# Designing a minibinder for a bacterial DUF985 protein

The target is a bacterial DUF985 domain-containing protein.

Target sequence: MSLNAAQIIKSLELTAHPEGGYFRETYRSLGDIHKDSVEPGMTGSRSYSTAIYFLLDRNRPSKFHRIKSDEIWHFHLGSAIDIVEIDESGQAIVTTLGAGIDQGQTLQHVVAKNRWFGARLHPSGREDFGLVSCTVAPGFDFADFAMATKEDLGTANGLNDHQDLIP

Starting binder: SEEEEELRERLVERLEEIIELAKAVLERYEREQENEEDEKEKDKLEVGKIQIMMGILSLERVKENPENMEAMIEAMEAVLEELEKR

Structure prediction before any mutation:
């Protein structure tokens, strides 16, 4: 039997994520990076690392946001996921995360710190969900989190193709 | 130490106060969004609601770490101050 979004949400105990999709934190390192050793721009200490399960459905994409740590996406199940980033030159770049490794998809992708990014299910997928894990190091902290405004994204080349990800 | 415990207790009190303020602002945003007819303004209200909800989730988690708690409280205060200008 194939799994669907509702079964996965129940089995993995996922809850709605405010930015879109469903998640649960599965790991938070007990060790901390001291506040004097964190990256410039961070305030306070950070866990060494955090991880979540993250599930996207077809109706609720993850809208453009950023954090101050690198975030690694690890594909698990379901339809492929497009990760859309605004790079340093101001261009929208698409990476397709999925099982089709012989078709230009990748199983793992790093979103570099301080990049605006969002994500949606790839249009050609047949499943109503895509399931990944996301790892963040230094660990996730709300003090680092921001949703993009249209002004933050304003002049990015190719953004018109990603209007569904604009908050 | 007693000084560290007293600081933690004060920060927990601040954290609870800011969570309650955040919930009040969230409720106001929900009411305004229900009454708003302009789709662009509805979208702005939704972004604000997301920011508030992320803050509440994070504040609930960090009660055991005073260094992060103060940074989180300050971040949330700044978010709420901007959102209250609406």
């Amino acid at each position: 039997m194939s799994l669907n979004a509702a079964q996965i949400i129940k089995s993995l105990e996922l809850t709605a994520h405010p930015e879109g999709g469903y998640f649960r934190e599965t790991y938070r390192s007990l060790g901390d990076i001291h506040k004097d050793s964190v990256e410039p721009g961070m305030t306070g200490s950070r866990s060494y690392s955090t991880a979540i399960y993250f599930l996207l459905d077809r109706n609720r994409p993850s809208k453009f946001h950023r954090i101050k740590s690198d975030e690694i996406w690890h594909f698990h199940l379901g339809s492929a996921i497009d990760i859309v980033e605004i790079d340093e030159s101001g261009q929208a770049i698409v990476t397709t995360l999925g099982a089709g490794i012989d078709q230009g998809q990748t199983l793992q992708h790093v979103v570099a710190k301080n990049r605006w990014f969002g994500a949606r299910l790839h249009p050609s997928g047949r499943e109503d969900f895509g399931l990944v894990s996301c790892t963040v190091a230094p660990g996730f902290d709300f003090a680092d989190f921001a949703m993009a405004t249209k002004e933050d994204l304003g002049t990015a080349n190719g953004l018109n193709d990603h209007q569904d990800l604009i908050p | 130490s007693e000084e560290e415990e007293e600081l933690r207790e004060r920060l927990v009190e601040r954290l609870e106060e800011i969570i309650e303020l955040a919930k009040a602002v969230l409720e106001r945003y929900e009411r305004e969004q229900e009454n708003e007819e302009d789709e662009k303004e509805k979208d702005k209200l939704e972004v604000g609601k997301i920011q508030i909800m992320m803050g509440i989730l994070s504040l609930e988690r960090v009660k055991e770490n005073p260094e992060n708690m103060e940074a989180m409280i300050e971040a949330m205060e700044a978010v709420l101050e901007e959102l209250e200008k609406r």

Every structure and binding outcome here comes from a prediction model rather than a measurement.

## Helix 2 and the target's Pro18 and Phe142

Round 1 mutates the binder with I50V, which our calculations indicate is roughly neutral for complex formation. In the second helix, Ile50 rests on the target's Pro18 and Met147. Valine keeps both and adds Phe145, so a smaller hydrophobic group seems sufficient. The starting design remains the reference, the best design so far and the base for each new mutation.

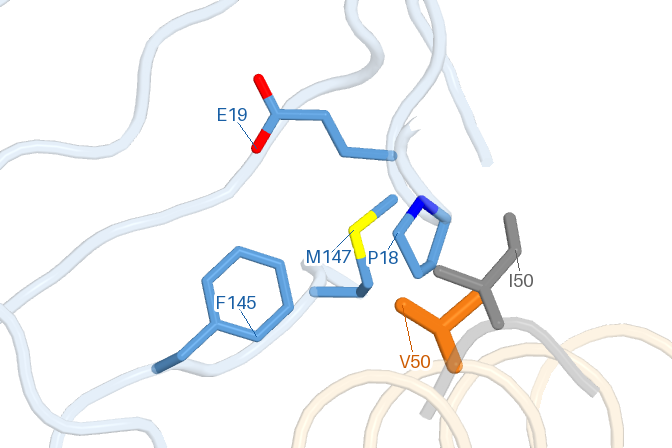
I50V, with the old side chain in gray, the new one in orange, and target Pro18, Glu19, Phe145 and Met147 in blue. Only one of the repeated predictions is pictured each time, with dashes for its possible hydrogen bonds; the text counts only contacts that most of the models share.

Round 2 tries M54L, which, from what the model says, likely diminishes binding. The binder's Met54 sits among the target's His17, Pro18, Phe140, Phe142 and Phe145, and with leucine the model cannot place the binder reliably. Leucine is also hydrophobic, so the loss may reflect how its branched shape fits this particular pose.

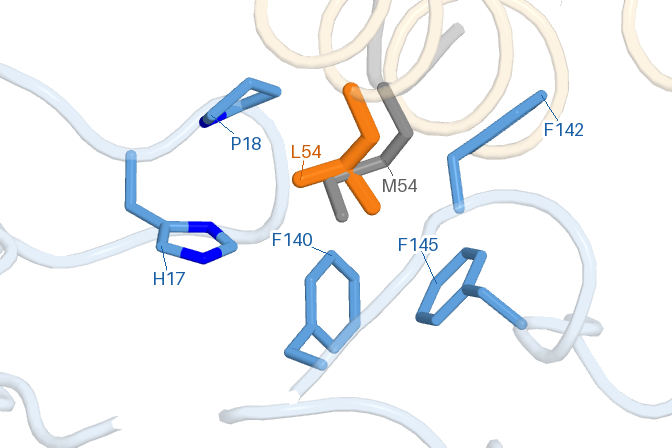
M54L beside target His17, Pro18, Phe140, Phe142 and Phe145.

## Where helices 2 and 3 meet the target

Round 3 swaps G55D and M72F into the reference together, and the pair impairs predicted binding. Gly55 in helix 2 only grazes the target's Phe142, while Met72 in helix 3 lies against Asp141 and Phe142. The variant has no dependable pose, and this round cannot separate the added charge from the added ring.

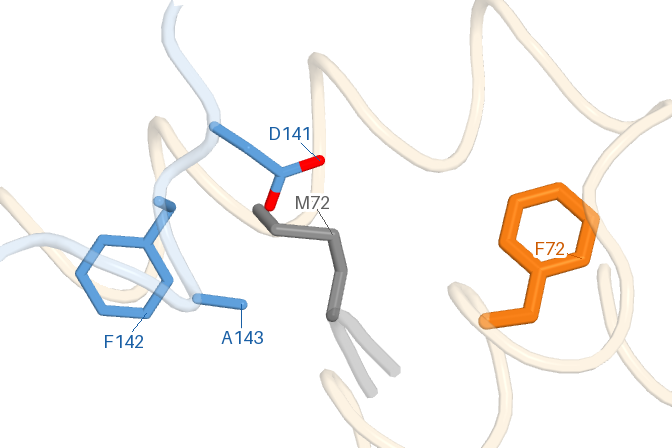
M72F overlaid on the earlier design's pose, near target Asp141, Phe142 and Ala143.

In round 4, our calculations indicate that M76W disfavors complex formation. Met76, in helix 3, also leans on the target's Phe142. Tryptophan leaves the docking uncertain, perhaps because its rigid double ring cannot adapt as methionine can.

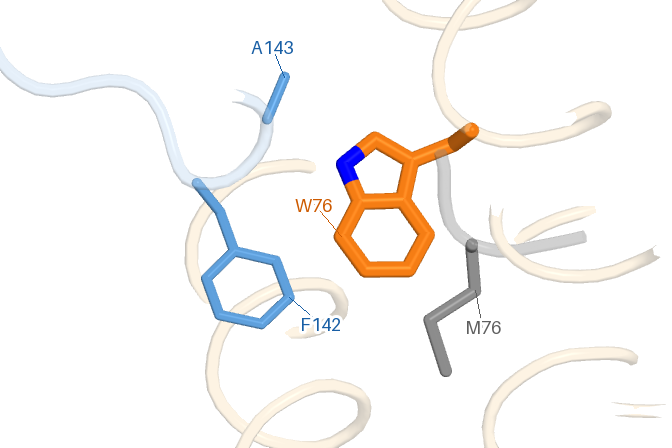
M76W next to target Phe142 and Ala143.

Round 5 brings M54Q, and the model says it likely weakens binding. No clear binding mode emerges. Glutamine is about as long as methionine, but its polar amide is probably a poor partner for the target's cluster of phenylalanines.

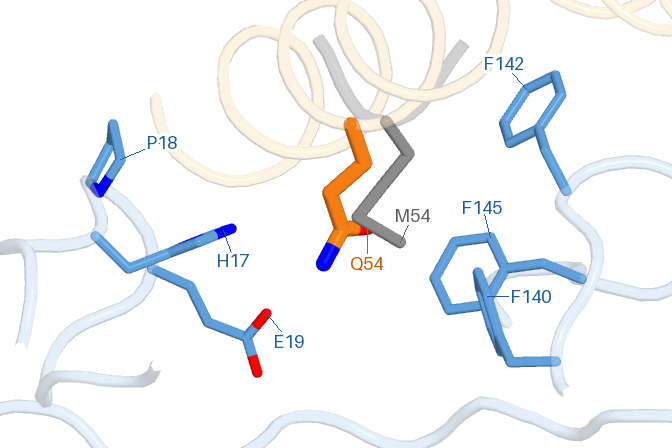
M54Q among target His17, Pro18, Glu19, Phe140, Phe142 and Phe145.

Placed in the reference in round 6, L57N lowers predicted binding. Leu57, in helix 2, covers the target's Pro18 and Phe23, and with asparagine the pose becomes unreliable. A polar group plausibly gives up the benefit of burying those nonpolar rings.

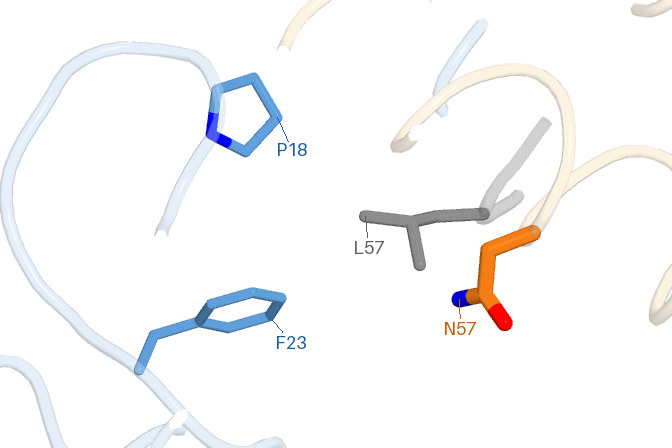
L57N facing target Pro18 and Phe23.

Round 7 tests M72F alone, and our calculations indicate that it disfavors the complex. Again the model cannot settle on a pose, so a stiff ring may suit the space by the target's Asp141 and Phe142 less well than methionine. This mutation could account for round 3, leaving the effect of G55D unknown.

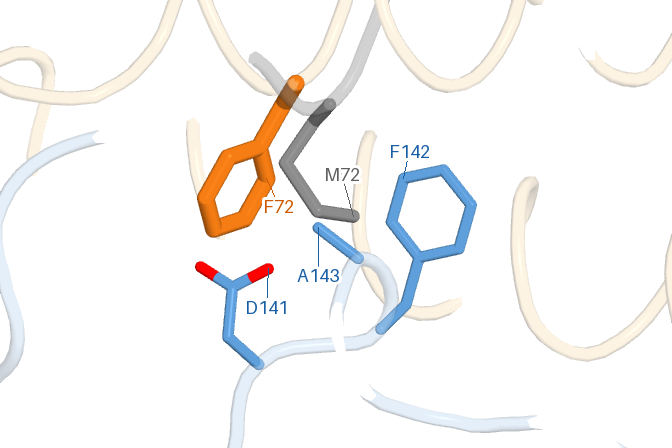
M72F beside target Asp141, Phe142 and Ala143.

Round 8 tries I50F, which, going by the model, likely has little effect on binding. That result carries doubt, because the variant lacks a trustworthy pose. We cannot tell whether phenylalanine keeps isoleucine's contacts with the target's Pro18 and Met147, and the reference stays unchanged.

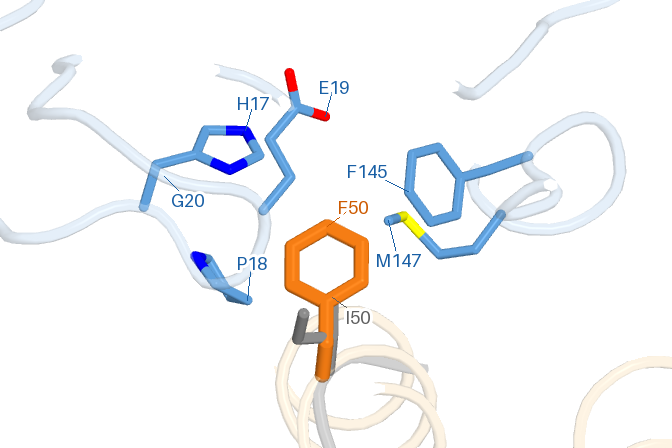
I50F overlaid on the earlier design's pose, with target His17, Pro18, Glu19, Gly20, Phe145 and Met147.

Swapped in for round 9, A75L impairs predicted binding. Ala75, in helix 3, tucks against the target's Phe142 and Ala143. Leucine yields no convincing complex, suggesting there is little room for a larger side chain.

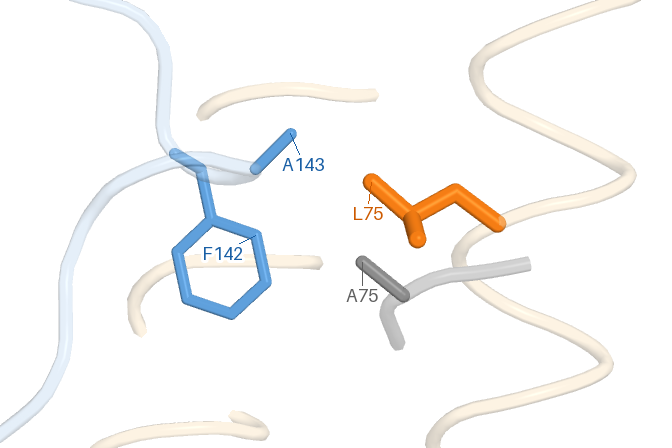
A75L against target Phe142 and Ala143.

Round 10 combines I50V and S58L, which our calculations indicate disfavor complex formation. The binder's Ser58 touches the target's Phe142 from helix 2, and the double mutant cannot be docked with confidence. Since I50V alone is about neutral, crowding by Leu58 is the likelier cause, although S58L is not tested separately.

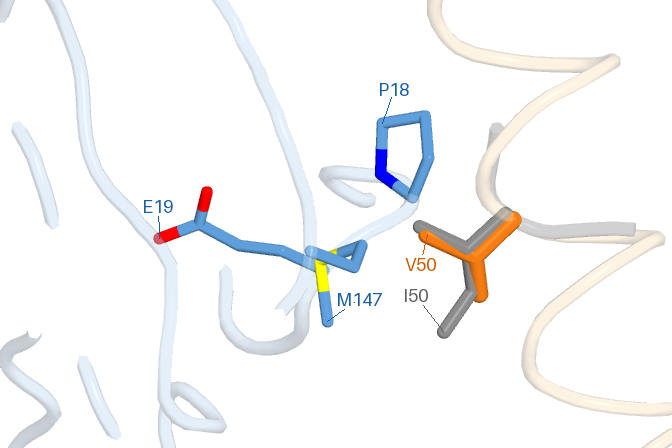
I50V overlaid on the earlier design's pose, near target Pro18, Glu19 and Met147.

Round 11 tries A75S, and from what the model says, it likely enhances binding by a large margin. Serine stays against the target's Phe142, gives up Ala143 and forms a hydrogen bond with Asp141. Its hydroxyl seems to supply a partner for that acid while adding little bulk.

The whole pose shifts too, so the gain may extend beyond that bond. The binder's Asp43, Val47 and Ile50 now reach the target's Thr149, Met147 and Phe145, respectively. Meanwhile Ile50 leaves Pro18, Met54 leaves Phe142, and Asn68 loses a hydrogen bond to the target's Ser45. This design becomes the reference.

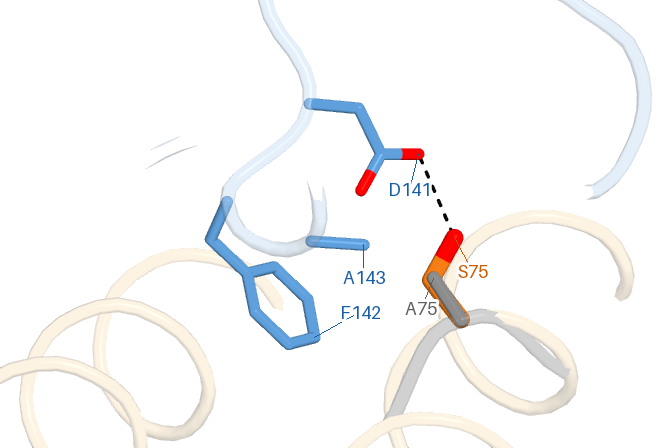
A75S with the old binder overlaid on the new pose, beside target Asp141, Phe142 and Ala143.

## Along the face of helix 2

Round 12 returns to M54L, which boosts predicted binding when swapped into this reference. Leucine keeps methionine's contacts with the target's His17, Pro18, Phe140 and Phe145 and recovers Phe142, while the binder's Ile50 regains Pro18. The same mutation loses in round 2, so its value apparently depends on the pose that comes with Ser75. M54L is carried forward.

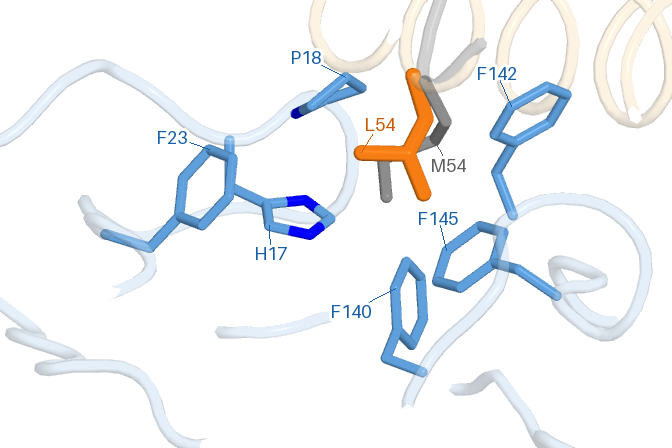
M54L among target His17, Pro18, Phe23, Phe140, Phe142 and Phe145.

In round 13, our calculations indicate that V47A favors complex formation. Both valine and alanine touch the target's Met147, so the contacts do not explain the gain. Alanine's greater preference for helices may contribute. V47A joins the reference.

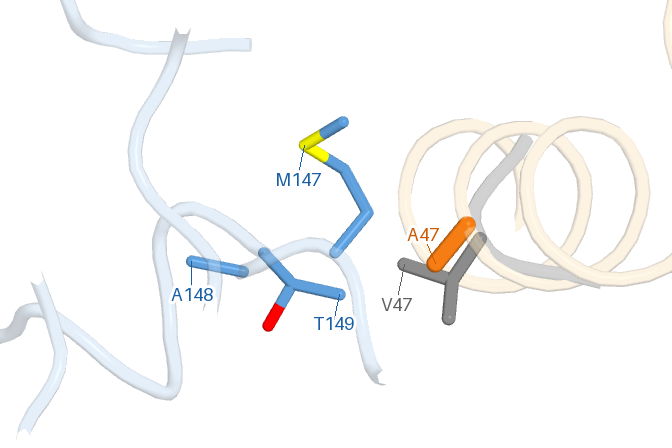
V47A near target Met147, Ala148 and Thr149.

Round 14 makes Q51K, which the model says likely diminishes binding. The binder's Gln51 hydrogen bonds to the target's backbone at Phe142, Ala143 and Phe145. Lysine keeps the bonds to Ala143 and Phe145 and presses against Ala143, but loses the bond to Phe142. Elsewhere, the binder's Arg61 gains contact with the target's Arg24. Glutamine's amide, which can both donate and accept hydrogen bonds, appears the better match for this stretch of backbone.

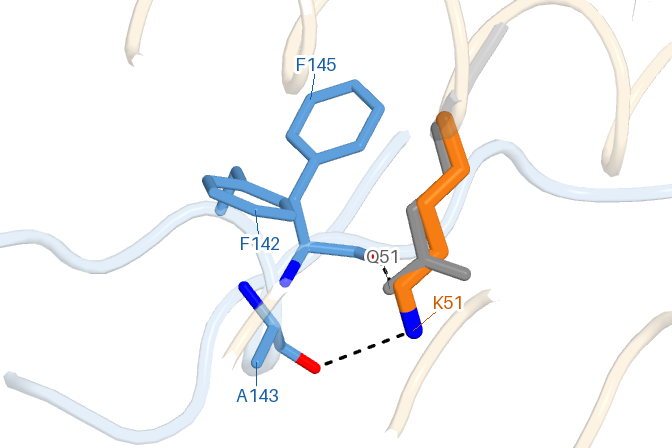
Q51K beside target Phe142, Ala143 and Phe145.

Introduced into the reference in round 15, D43A impairs predicted binding. The binder's Asp43 lies on the target's Thr149 and holds Lys150 through a salt bridge and a hydrogen bond to its backbone. Alanine retains only the Thr149 contact, which points to the carboxylate as the useful part.

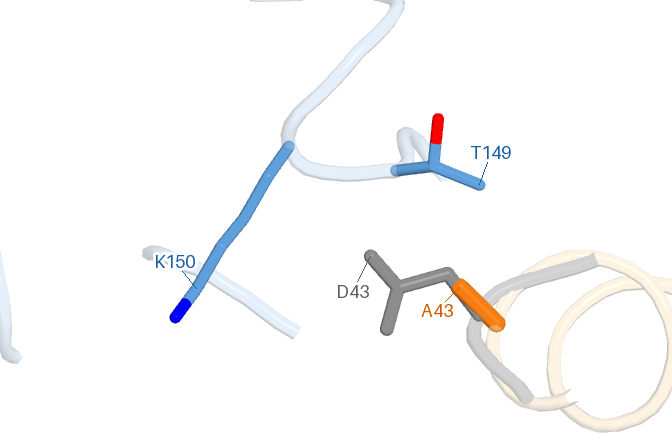
D43A next to target Thr149 and Lys150.

In round 16, our calculations indicate that G55W strongly disfavors complex formation. The binder's Gly55 just brushes the target's Phe142, and with tryptophan no credible pose remains. So large a side chain probably keeps helix 2 from lying close to the target.

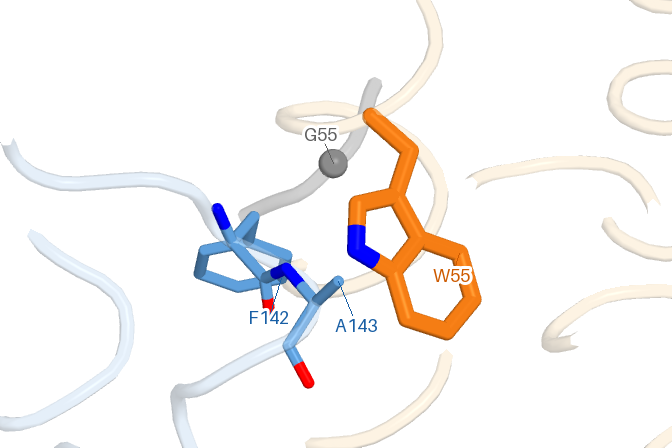
G55W facing target Phe142 and Ala143.

## The target's strands around Phe23 and Arg28

Round 17 pairs L57I with N68H, and from what the model says, they likely enhance binding. In the reference, Leu57 touches only the target's Pro18, whereas isoleucine also reaches Phe23. In helix 3, Asn68 scarcely meets the target's Arg28, while histidine lies against both Arg28 and Leu30. The binder's Glu67 also picks up Leu30, and its Met72 trades Phe142 for Arg28.

Broader coverage of these strands and the adjoining loop may explain the gain, but neither mutation can be credited alone. Both are kept.

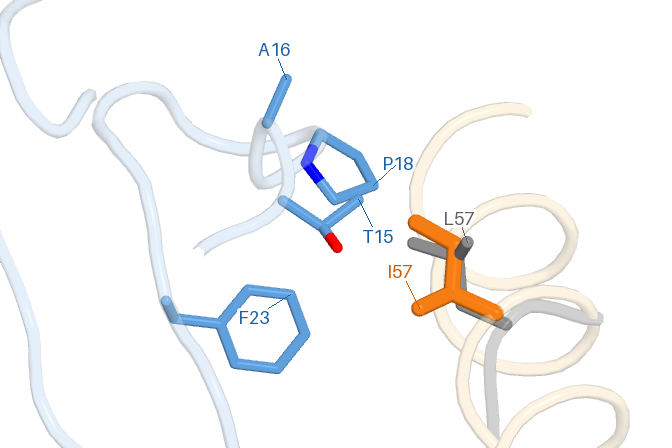
L57I with target Thr15, Ala16, Pro18 and Phe23.

## What this target wants from a binder

The best design carries V47A, M54L, L57I, N68H and A75S. It is predicted to bind far better than the starting design, with a confidently modelled interface.

Final binder: SEEEEELRERLVERLEEIIELAKAVLERYEREQENEEDEKEKDKLEAGKIQIMLGIISLERVKENPEHMEAMIESMEAVLEELEKR

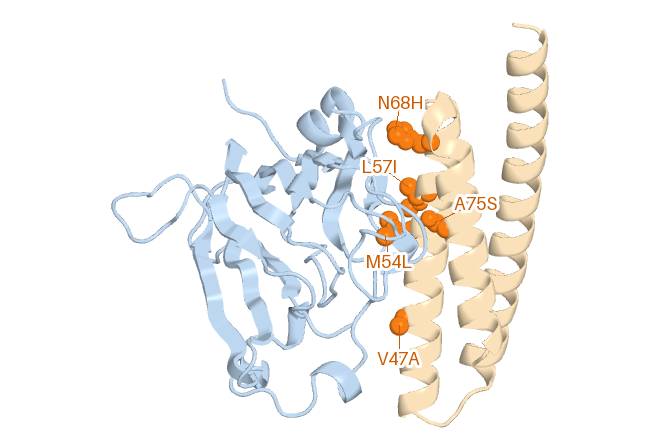
The final complex, with the target in pale blue, the binder in pale orange, and side chains that differ from the start as orange spheres.

The predictions favor a nonpolar face on helix 2. The binder's Leu54 sits at its center, against the target's His17, Pro18, Phe140, Phe142 and Phe145, although leucine beats methionine only with Ser75 present. Ile50, Met53 and Ile57 surround the target's Pro18, and alanine is preferred to valine at binder position 47. Position 50 tolerates valine in the starting design, while polar amides at 54 and 57 fare worse.

Around that core, they favor well-placed polar groups: binder Ser75 for the target's Asp141, Gln51 for the backbone around Phe142, and Asp43 for Lys150. The binder's His68, supported only in combination with Ile57, extends the interface to the target's Arg28 and Leu30.

Above all, the predictions favor small or flexible side chains at several positions near the target's Phe142. Avoid tryptophan at binder positions 55 and 76, phenylalanine at 72, and leucine at 75 and probably at 58.